The target was FabG, a 3-oxoacyl-[acyl-carrier-protein] reductase from Pseudomonadota.

Target sequence: MAGSILITGGAGGIGLACARAFLADGAAVHLVDIDGERLAQARTALDPLGVVSTHRSSLATPLECRAAFASFGRPADVLVHMAGVFEHDPLDADDRQVWERAIGSNLTNAYEMAIAFRAQHDAATVGRIVLCSSRAFQRGAPGRAAYTAAKGGIVGLMRTFSREFAPQILVNAIAPGLIDTPMTAALIESAGAQRLSEIPLRRFGKPEDIAGVVRFLCGPDSSYVTGQLITVDGGTLNSS

Starting minibinder sequence: SRRYSSGGSSTENFFYMADTFRRFAEQNPELGIDLSDFDLNLDPDDPDGTFDQLYDRVKKLWQENPEIADAMFDFLEQ

The two are predicted to dock like this:
Amino acid sequence: MAGSILITGGAGGIGLACARAFLADGAAVHLVDIDGERLAQARTALDPLGVVSTHRSSLATPLECRAAFASFGRPADVLVHMAGVFEHDPLDADDRQVWERAIGSNLTNAYEMAIAFRAQHDAATVGRIVLCSSRAFQRGAPGRAAYTAAKGGIVGLMRTFSREFAPQILVNAIAPGLIDTPMTAALIESAGAQRLSEIPLRRFGKPEDIAGVVRFLCGPDSSYVTGQLITVDGGTLNSS
Amino acid sequence: SRRYSSGGSSTENFFYMADTFRRFAEQNPELGIDLSDFDLNLDPDDPDGTFDQLYDRVKKLWQENPEIADAMFDFLEQ
């Protein structure tokens, strides 16, 4: 479906692949990221492909989240919310800064972006929200208590919003596995054999593997899919 | 042999790799990675060479430090 797509945290590999897929469909794409230089590079790569705009924001407040939508200059039909951080949590008895950053950057901004999306969504269209969770909450991740709590919370938000925003807005989440990127390639060459053997498809994913699922969740073929967490990891983790 | 060819220029791949590695080191300070040991600045006159040098340097880090390599896998899964 051609439309107006806002992607947060999207100047990286997966976000860029999503943008390319939507631009190929004729959609307008608005990229929101905290890193202005990364946004400029993404825009240079994407401008030849269609209508691209950018907005720099940390999405730290409700006003910033609303401004991100306003800066698009048209109603967004789709929110792809991939902004987040993966910070080590030292479990310090007297310091909660990592906890606060992880909750703010991985959970609170998803809540605020979903509300901001709903407030500006054109009720004449069916809206789509895709949130980004993680497999980490299903089995735990040592050193990542705040992160895994936040990503479990994303599933709770997604399921609740899918009911609250129905029938005008469909809400789903993805949980990506390992994605082959410049950093992953170097890692695979040196240390990847065991990790690779754990993936039934015997390869790491590509950004395009994730983008294909995101595009499906935002298009006409997924009109009866809402409230679902879709793991895209080559079969590594079977979740029920 | 080609080191990475999933699309994008060596300039784009360098910035993505450098940014990803910088974030990893900053978000995991317990690993003790000294960013000054890595050349995270693109030579615009030699983007292929600059990319290959960073690629080889981080590859050496993974090879010499299995614990850091495991942490990077966990970082990239998220």

All structures and binding effects described here were predicted by computation, and none was measured at the bench.

The first variant carried R23M and Y55F, and the predicted effect was neutral. The binder's Met23 grazed the target's Arg38, while Phe55 lay against target Ala185, Ala186 and Glu189. The starting design had no reliable binding geometry with which to compare these contacts, but it remained the incumbent, the design on which further mutations were made.

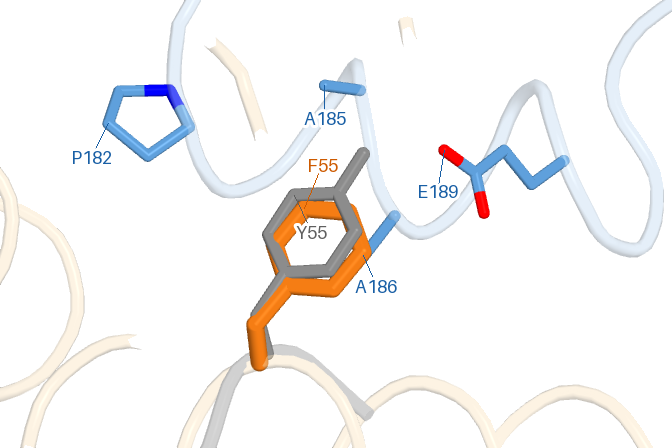
Y55F is shown with the old side chain in gray, the new one in orange, and target Pro182, Ala185, Ala186 and Glu189 in blue. Dashes in these pictures mark polar contacts in a single prediction; the text goes by what most predictions agree on, which may be fewer bonds.

Combining Y4E, Y16V and D19Y also left the prediction essentially unchanged. With these mutations in a loop and helix 1, the binder still could not be placed confidently, so there were no contacts to interpret.

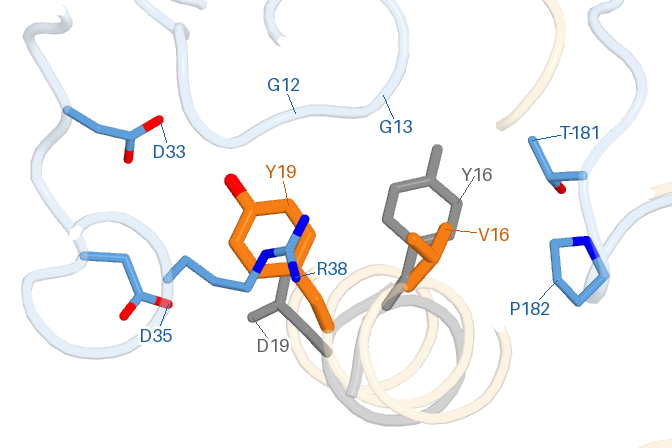
D19Y and Y16V are shown with target Asp35, Arg38, Thr181 and Pro182.

Q27F and W62F together had a strongly positive predicted effect. The binder now took up a well-defined position. Its Phe27, in helix 1, rested on target Val85 and Glu87 and formed a backbone-to-backbone hydrogen bond with target His88. Its Phe62, in helix 2, met Met183, Ala186 and Leu187 on a target helix. The phenyl rings plausibly anchored the binder by covering nonpolar surface at separate sites, although neither mutation could be credited alone. This variant became the incumbent.

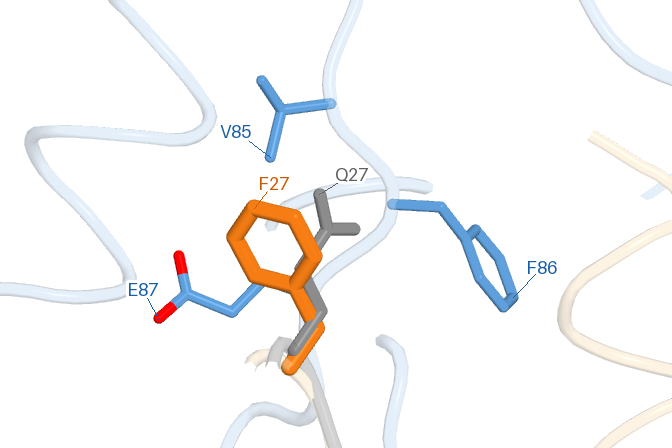
Q27F is shown beside target Val85, Phe86 and Glu87.

For Y4R with D19Y, the predicted effect was negligible. The binder's loop residue Tyr4 had hydrogen-bonded to the backbone of target Asp180 and touched Thr181, Pro182 and Ala185, whereas Arg4 found no lasting partner. In helix 1, Tyr19 lay against target Asp35 and Arg38, giving up a salt bridge to the arginine but removing a negative charge near the aspartate. Losses and gains may have cancelled, and neither mutation was kept.

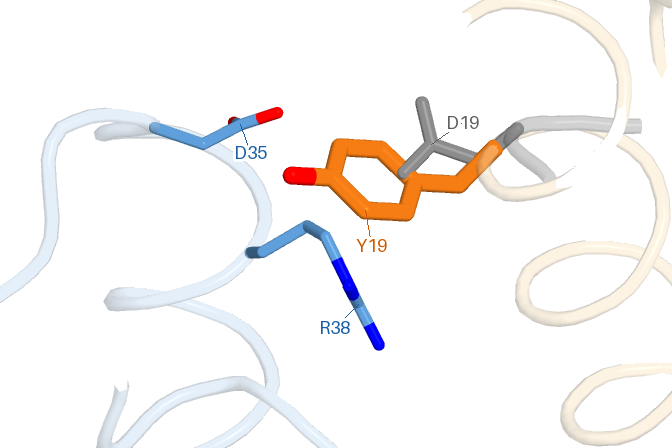
D19Y appears with target Asp35 and Arg38.

The pairing of F27K and E77I had a negative predicted effect and was discarded. The binder's Lys27 still touched target Glu87, but lost the contact with Val85 and the backbone hydrogen bond to His88. In helix 3, Ile77 stayed against target Leu178 but could not replace the glutamate's salt bridges to Arg135 and Arg139. Either the lost ring or the lost carboxylate could have accounted for the decline.

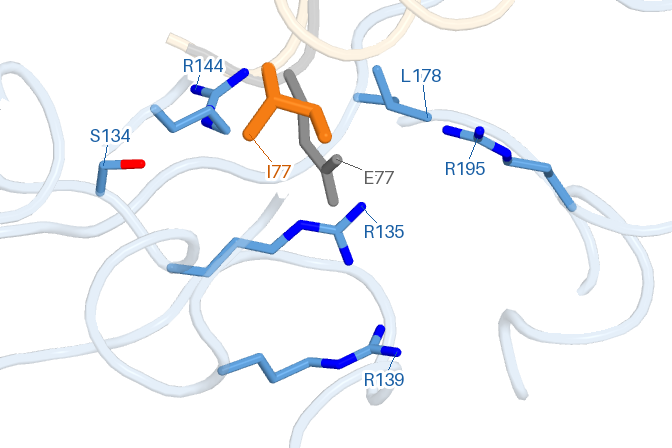
E77I is shown among target residues including Arg135, Arg139, Leu178 and Arg195.

Y16T and Y55W made no appreciable difference to the prediction. The binder's smaller Thr16 retained target Pro182 but no longer reached Thr181. In helix 2, Trp55 lost the tyrosine's hydrogen bonds to target Glu189 and the Ala186 backbone, while its broader ring extended to Pro182. That contact, and a new hydrogen bond from binder Gln78 to target Tyr147, may have compensated. The incumbent stood.

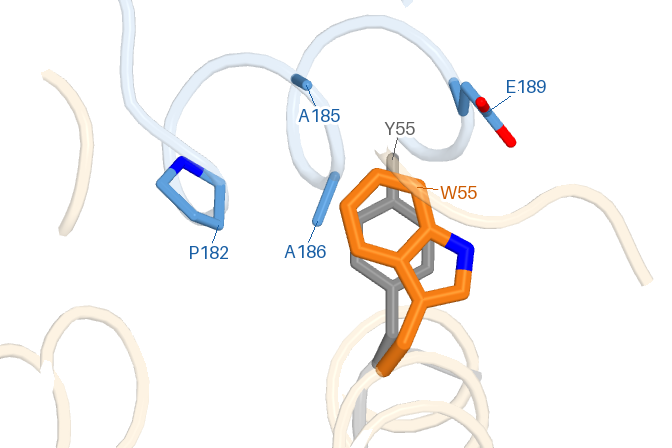
Y55W is shown with target Pro182, Ala185, Ala186 and Glu189.

When F21D, Q63N and F75Y were introduced together, the predicted effect was strongly negative, and the binder no longer had a dependable placement. In the incumbent, Phe21 had touched target Met183, Gln63 target Ser190, and Phe75 target Phe86. Burying a carboxylate beside methionine is costly, which made F21D a likely cause, though it was not tested alone.

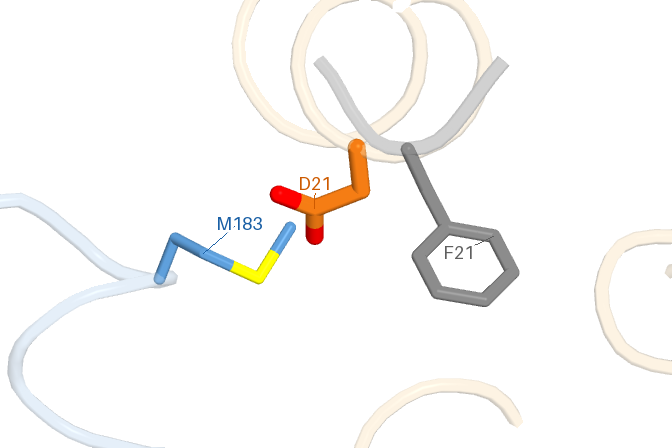
F21D is shown near target Met183, with the variant laid onto the incumbent's pose.

A variant bearing F62Y and D70E likewise had a strongly negative predicted effect. No trustworthy complex emerged. Previously, the binder's Phe62 had sat against target Met183, Ala186 and Leu187, and its Asp70, in helix 3, had paired with target Arg195. Glutamate preserved the charge, so suspicion fell on the tyrosine hydroxyl, which may have lacked room or a hydrogen-bond partner in that nonpolar patch.

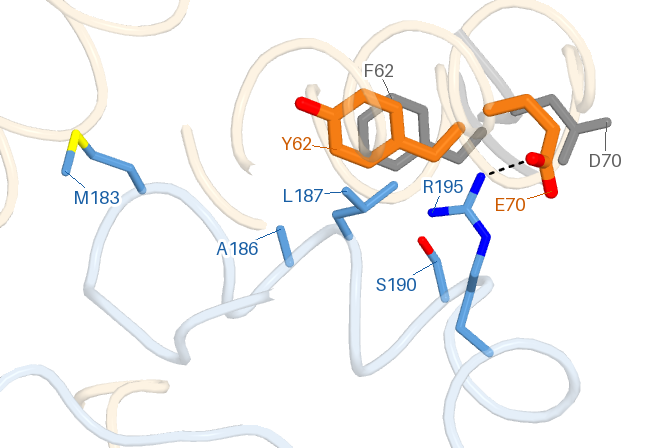
F62Y and D70E appear with target Met183, Ala186, Leu187, Ser190 and Arg195.

With E30H, F62Y and Q78L, the predicted effect was again strongly negative, and the binding geometry became uncertain. The incumbent's loop residues Glu30 and Gln78 had contacted the target, the former at His88 and the latter at Phe86 and Tyr147. The recurrence of F62Y strengthened the case against that hydroxyl without clearing the other mutations.

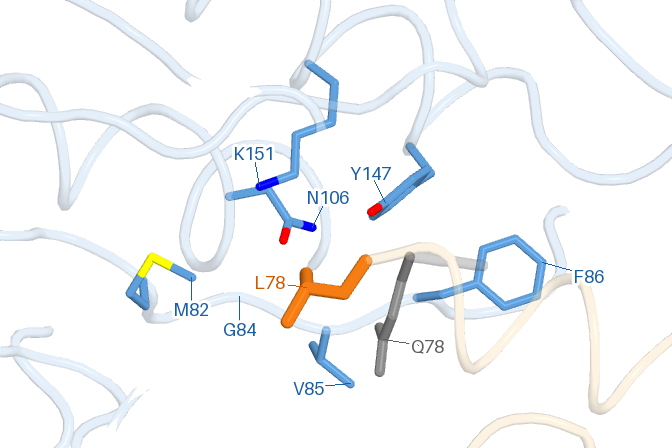
Q78L is shown among target residues including Phe86 and Tyr147.

K59V and D70E produced a positive predicted effect, and both entered the incumbent. In helix 2, Val59 gave up the lysine's salt bridge to target Glu189, but stayed against Glu189 and Ser190 and added a nonpolar contact with Ala186. The binder's Arg3 now paired with Glu189 instead, while its Glu70 maintained the salt bridge to target Arg195. Better packing at position 59 was one possible explanation. The tolerance of Glu70 also pointed back to F62Y as the trouble in their earlier pairing.

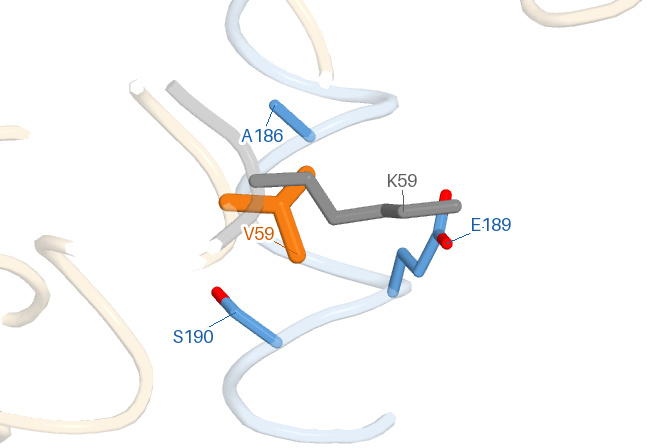
K59V is shown beside target Ala186, Glu189 and Ser190.

For M17L with F27R, the predicted effect was negative. The binder's Leu17, in helix 1, preserved the contacts with target Pro182 and Met183. Its Arg27 touched target Val85 but lost Glu87 and the hydrogen bond to His88, and the salt bridge from binder Asp74 to target Arg195 also disappeared. Like lysine, arginine seemed a poor substitute for the ring despite the nearby glutamate, although neither had been tried in isolation.

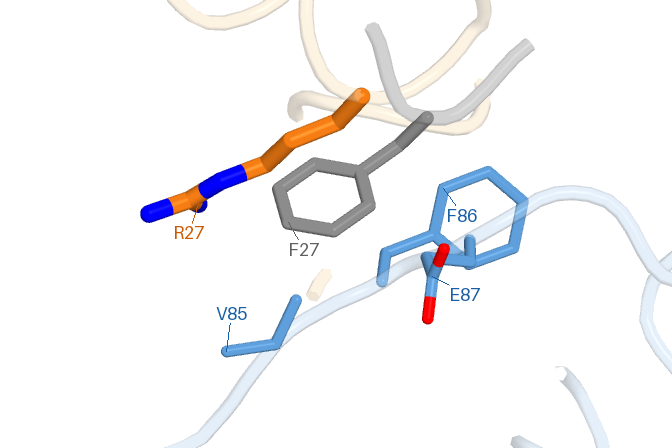
F27R appears with target Val85, Phe86 and Glu87.

The mutations R3S and T20S had a negative predicted effect as well. The binder's Ser3 only brushed target Asp180, and the salt bridge to Glu189 was gone. In helix 1, Ser20 lacked the threonine's methyl group and scarcely reached target Met183. Shortening either side chain could have removed useful support, and the incumbent was retained.

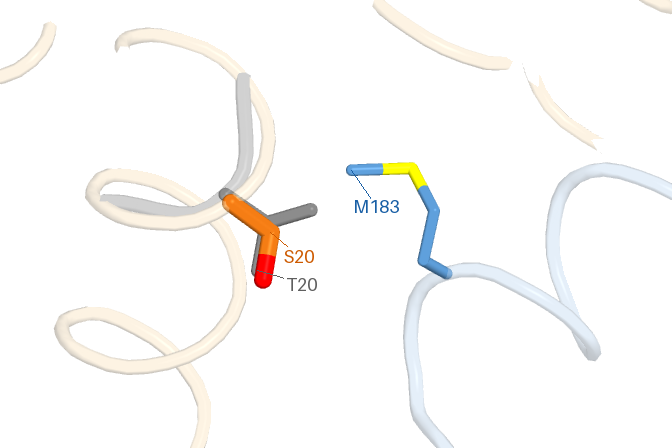
T20S is shown next to target Met183.

Y4Q, F21K and F75I gave a strongly negative predicted effect, leaving no credible bound arrangement. They removed the binder's aromatic side chains from target Asp180 and its neighbors, from Met183 and from Phe86, respectively. Charges of both signs at position 21 had now accompanied a collapse, consistent with a need for a nonpolar residue there. However, binder Phe75 had also been replaced on both occasions.

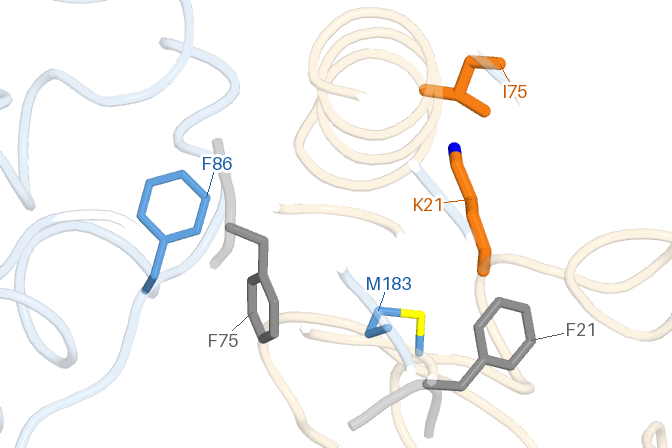
F75I and F21K are shown with target Phe86 and Met183, with the variant superimposed on the incumbent's pose.

M17F was next combined with Y55H, and the predicted effect was negative. The binder's Phe17 kept the methionine's contacts and additionally reached target Ala186. Its His55 touched only Ala186, losing the tyrosine's packing against target Ala185 and its hydrogen bonds to Glu189 and the helix backbone. Binder Asp56 also came close to the like-charged Glu189. Poorer coverage of the target helix, or crowding by Phe17, may have been responsible.

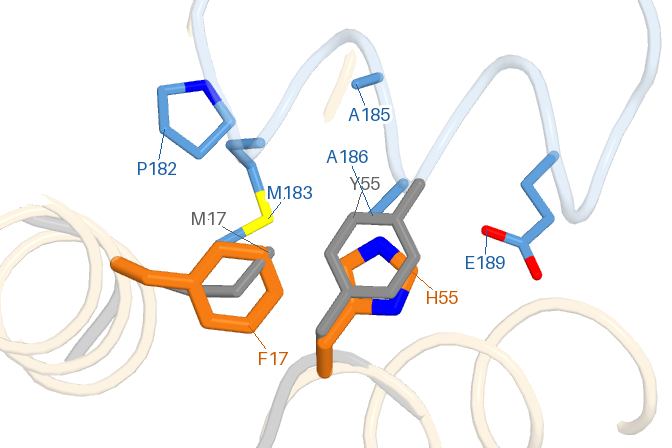
Y55H and M17F appear with target Pro182, Met183, Ala185, Ala186 and Glu189.

The combination of E30H, Y55F and F73W had a positive predicted effect and became the incumbent. In helix 3, Trp73 retained the phenylalanine's contacts with target Leu178, Leu187 and Arg195 and extended to Thr184, Ile188 and Phe204. Fuller occupation of this largely nonpolar pocket was the most plausible gain, though it was not isolated. The binder's His30 stayed against target His88, and its Phe55 against target Ala185 and Ala186. Both lost their predecessors' hydrogen bonds, suggesting that those bonds were dispensable.

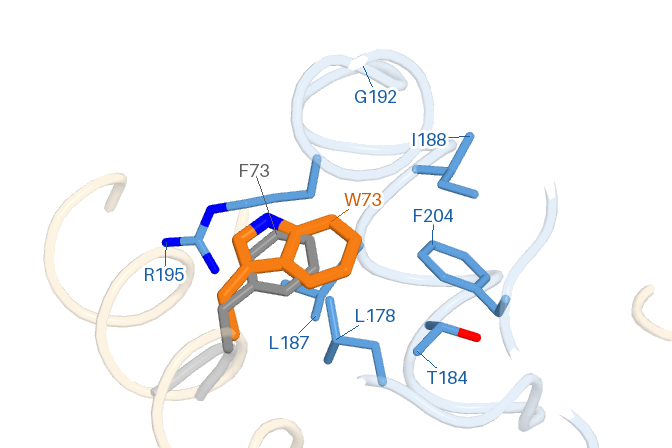
F73W is shown among target residues including Leu178, Thr184, Leu187, Ile188, Arg195 and Phe204.

F15Y and D19N were neutral in predicted effect and were not adopted. In helix 1, Tyr15 reached target Gln41, where phenylalanine had made no persistent contact. The binder's Asn19 remained against target Arg38 but shed both the salt bridge to it and the repulsion from Asp35, apparently another even trade.

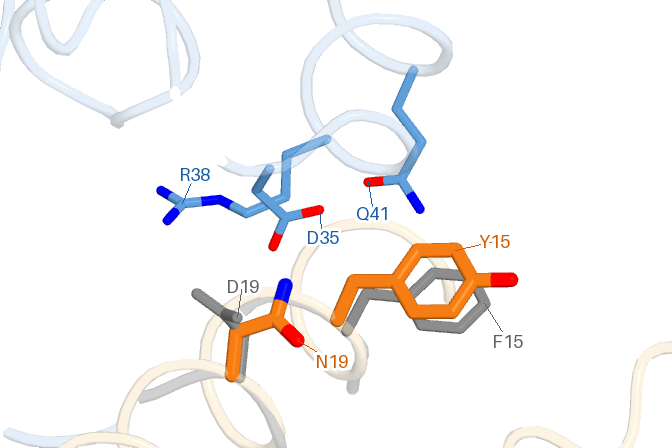
D19N and F15Y are shown with target Asp35, Arg38 and Gln41.

Introducing H30N, A69V and F75L led to a negative predicted effect. The binder's Asn30 lost touch with target His88. In helix 3, Val69 made fuller contact with target Leu187 and reached Ala191, while Leu75 still met target Phe86. The loss of a ring at position 30 or 75 may have outweighed the added packing, but the contacts did not settle the cause.

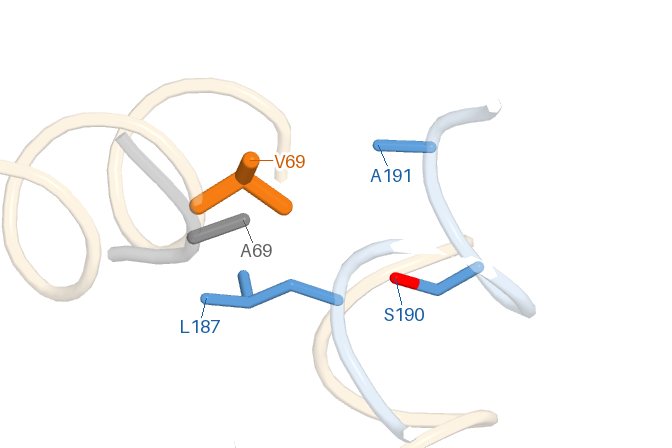
A69V appears beside target Leu187, Ser190 and Ala191.

With F15Y and R23E, the predicted effect was about nil. The binder's Tyr15 found no stable partner this time. In the same helix, Glu23 turned a repulsion from target Arg38 into a salt bridge. That seemingly favorable exchange brought no evident benefit, perhaps because water competes effectively for charges at the rim of an interface.

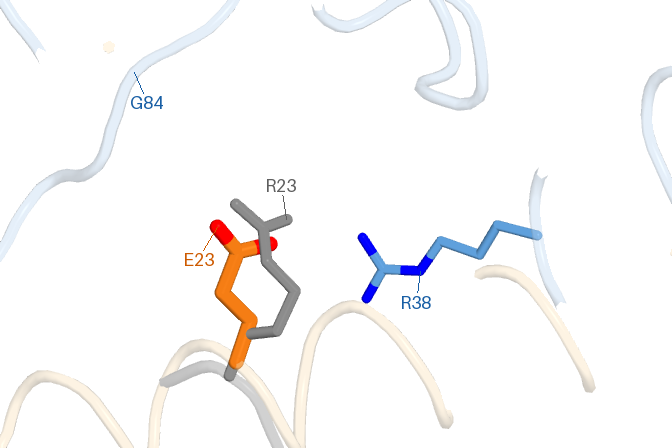
R23E is shown with target Arg38 and Gly84.

The best design overall was therefore the incumbent carrying Q27F, E30H, Y55F, K59V, W62F, D70E and F73W. Relative to the start, their combined predicted effect was strongly positive, and the interface was modelled with confidence.

Final minibinder sequence: SRRYSSGGSSTENFFYMADTFRRFAEFNPHLGIDLSDFDLNLDPDDPDGTFDQLFDRVVKLFQENPEIAEAMWDFLEQ

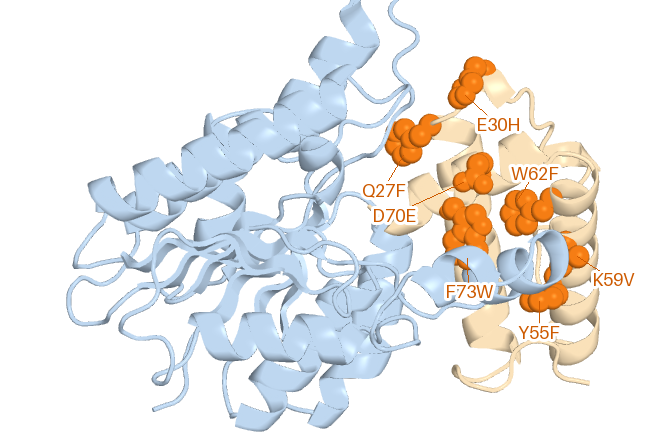
The whole final complex is shown with the target in pale blue, the binder in pale orange and the side chains that differ from the start as orange spheres.

The predictions favored a binder that surrounded the target's helical stretch from Pro182 to Ser190 with nonpolar side chains. These included phenylalanine at binder positions 21 and 62 against Met183, valine at 59, and tryptophan at 73 reaching toward target Ile188 and Phe204. Position 55 accepted phenylalanine, tyrosine or tryptophan. A second patch, target Val85 to His88, was best served by binder Phe27 and Phe75, with histidine or glutamate at 30. Acidic residues at binder positions 70, 74 and 77 complemented target Arg195 and Arg135.

Since mutations always came in groups, these preferences remained inferences. The predictions disfavored variants with a charge at binder position 21 or 27, a hydroxyl on the ring at 62, histidine at 55, or shortened side chains at 3 and 20, and they were largely indifferent to rearranged charges around target Asp35 and Arg38.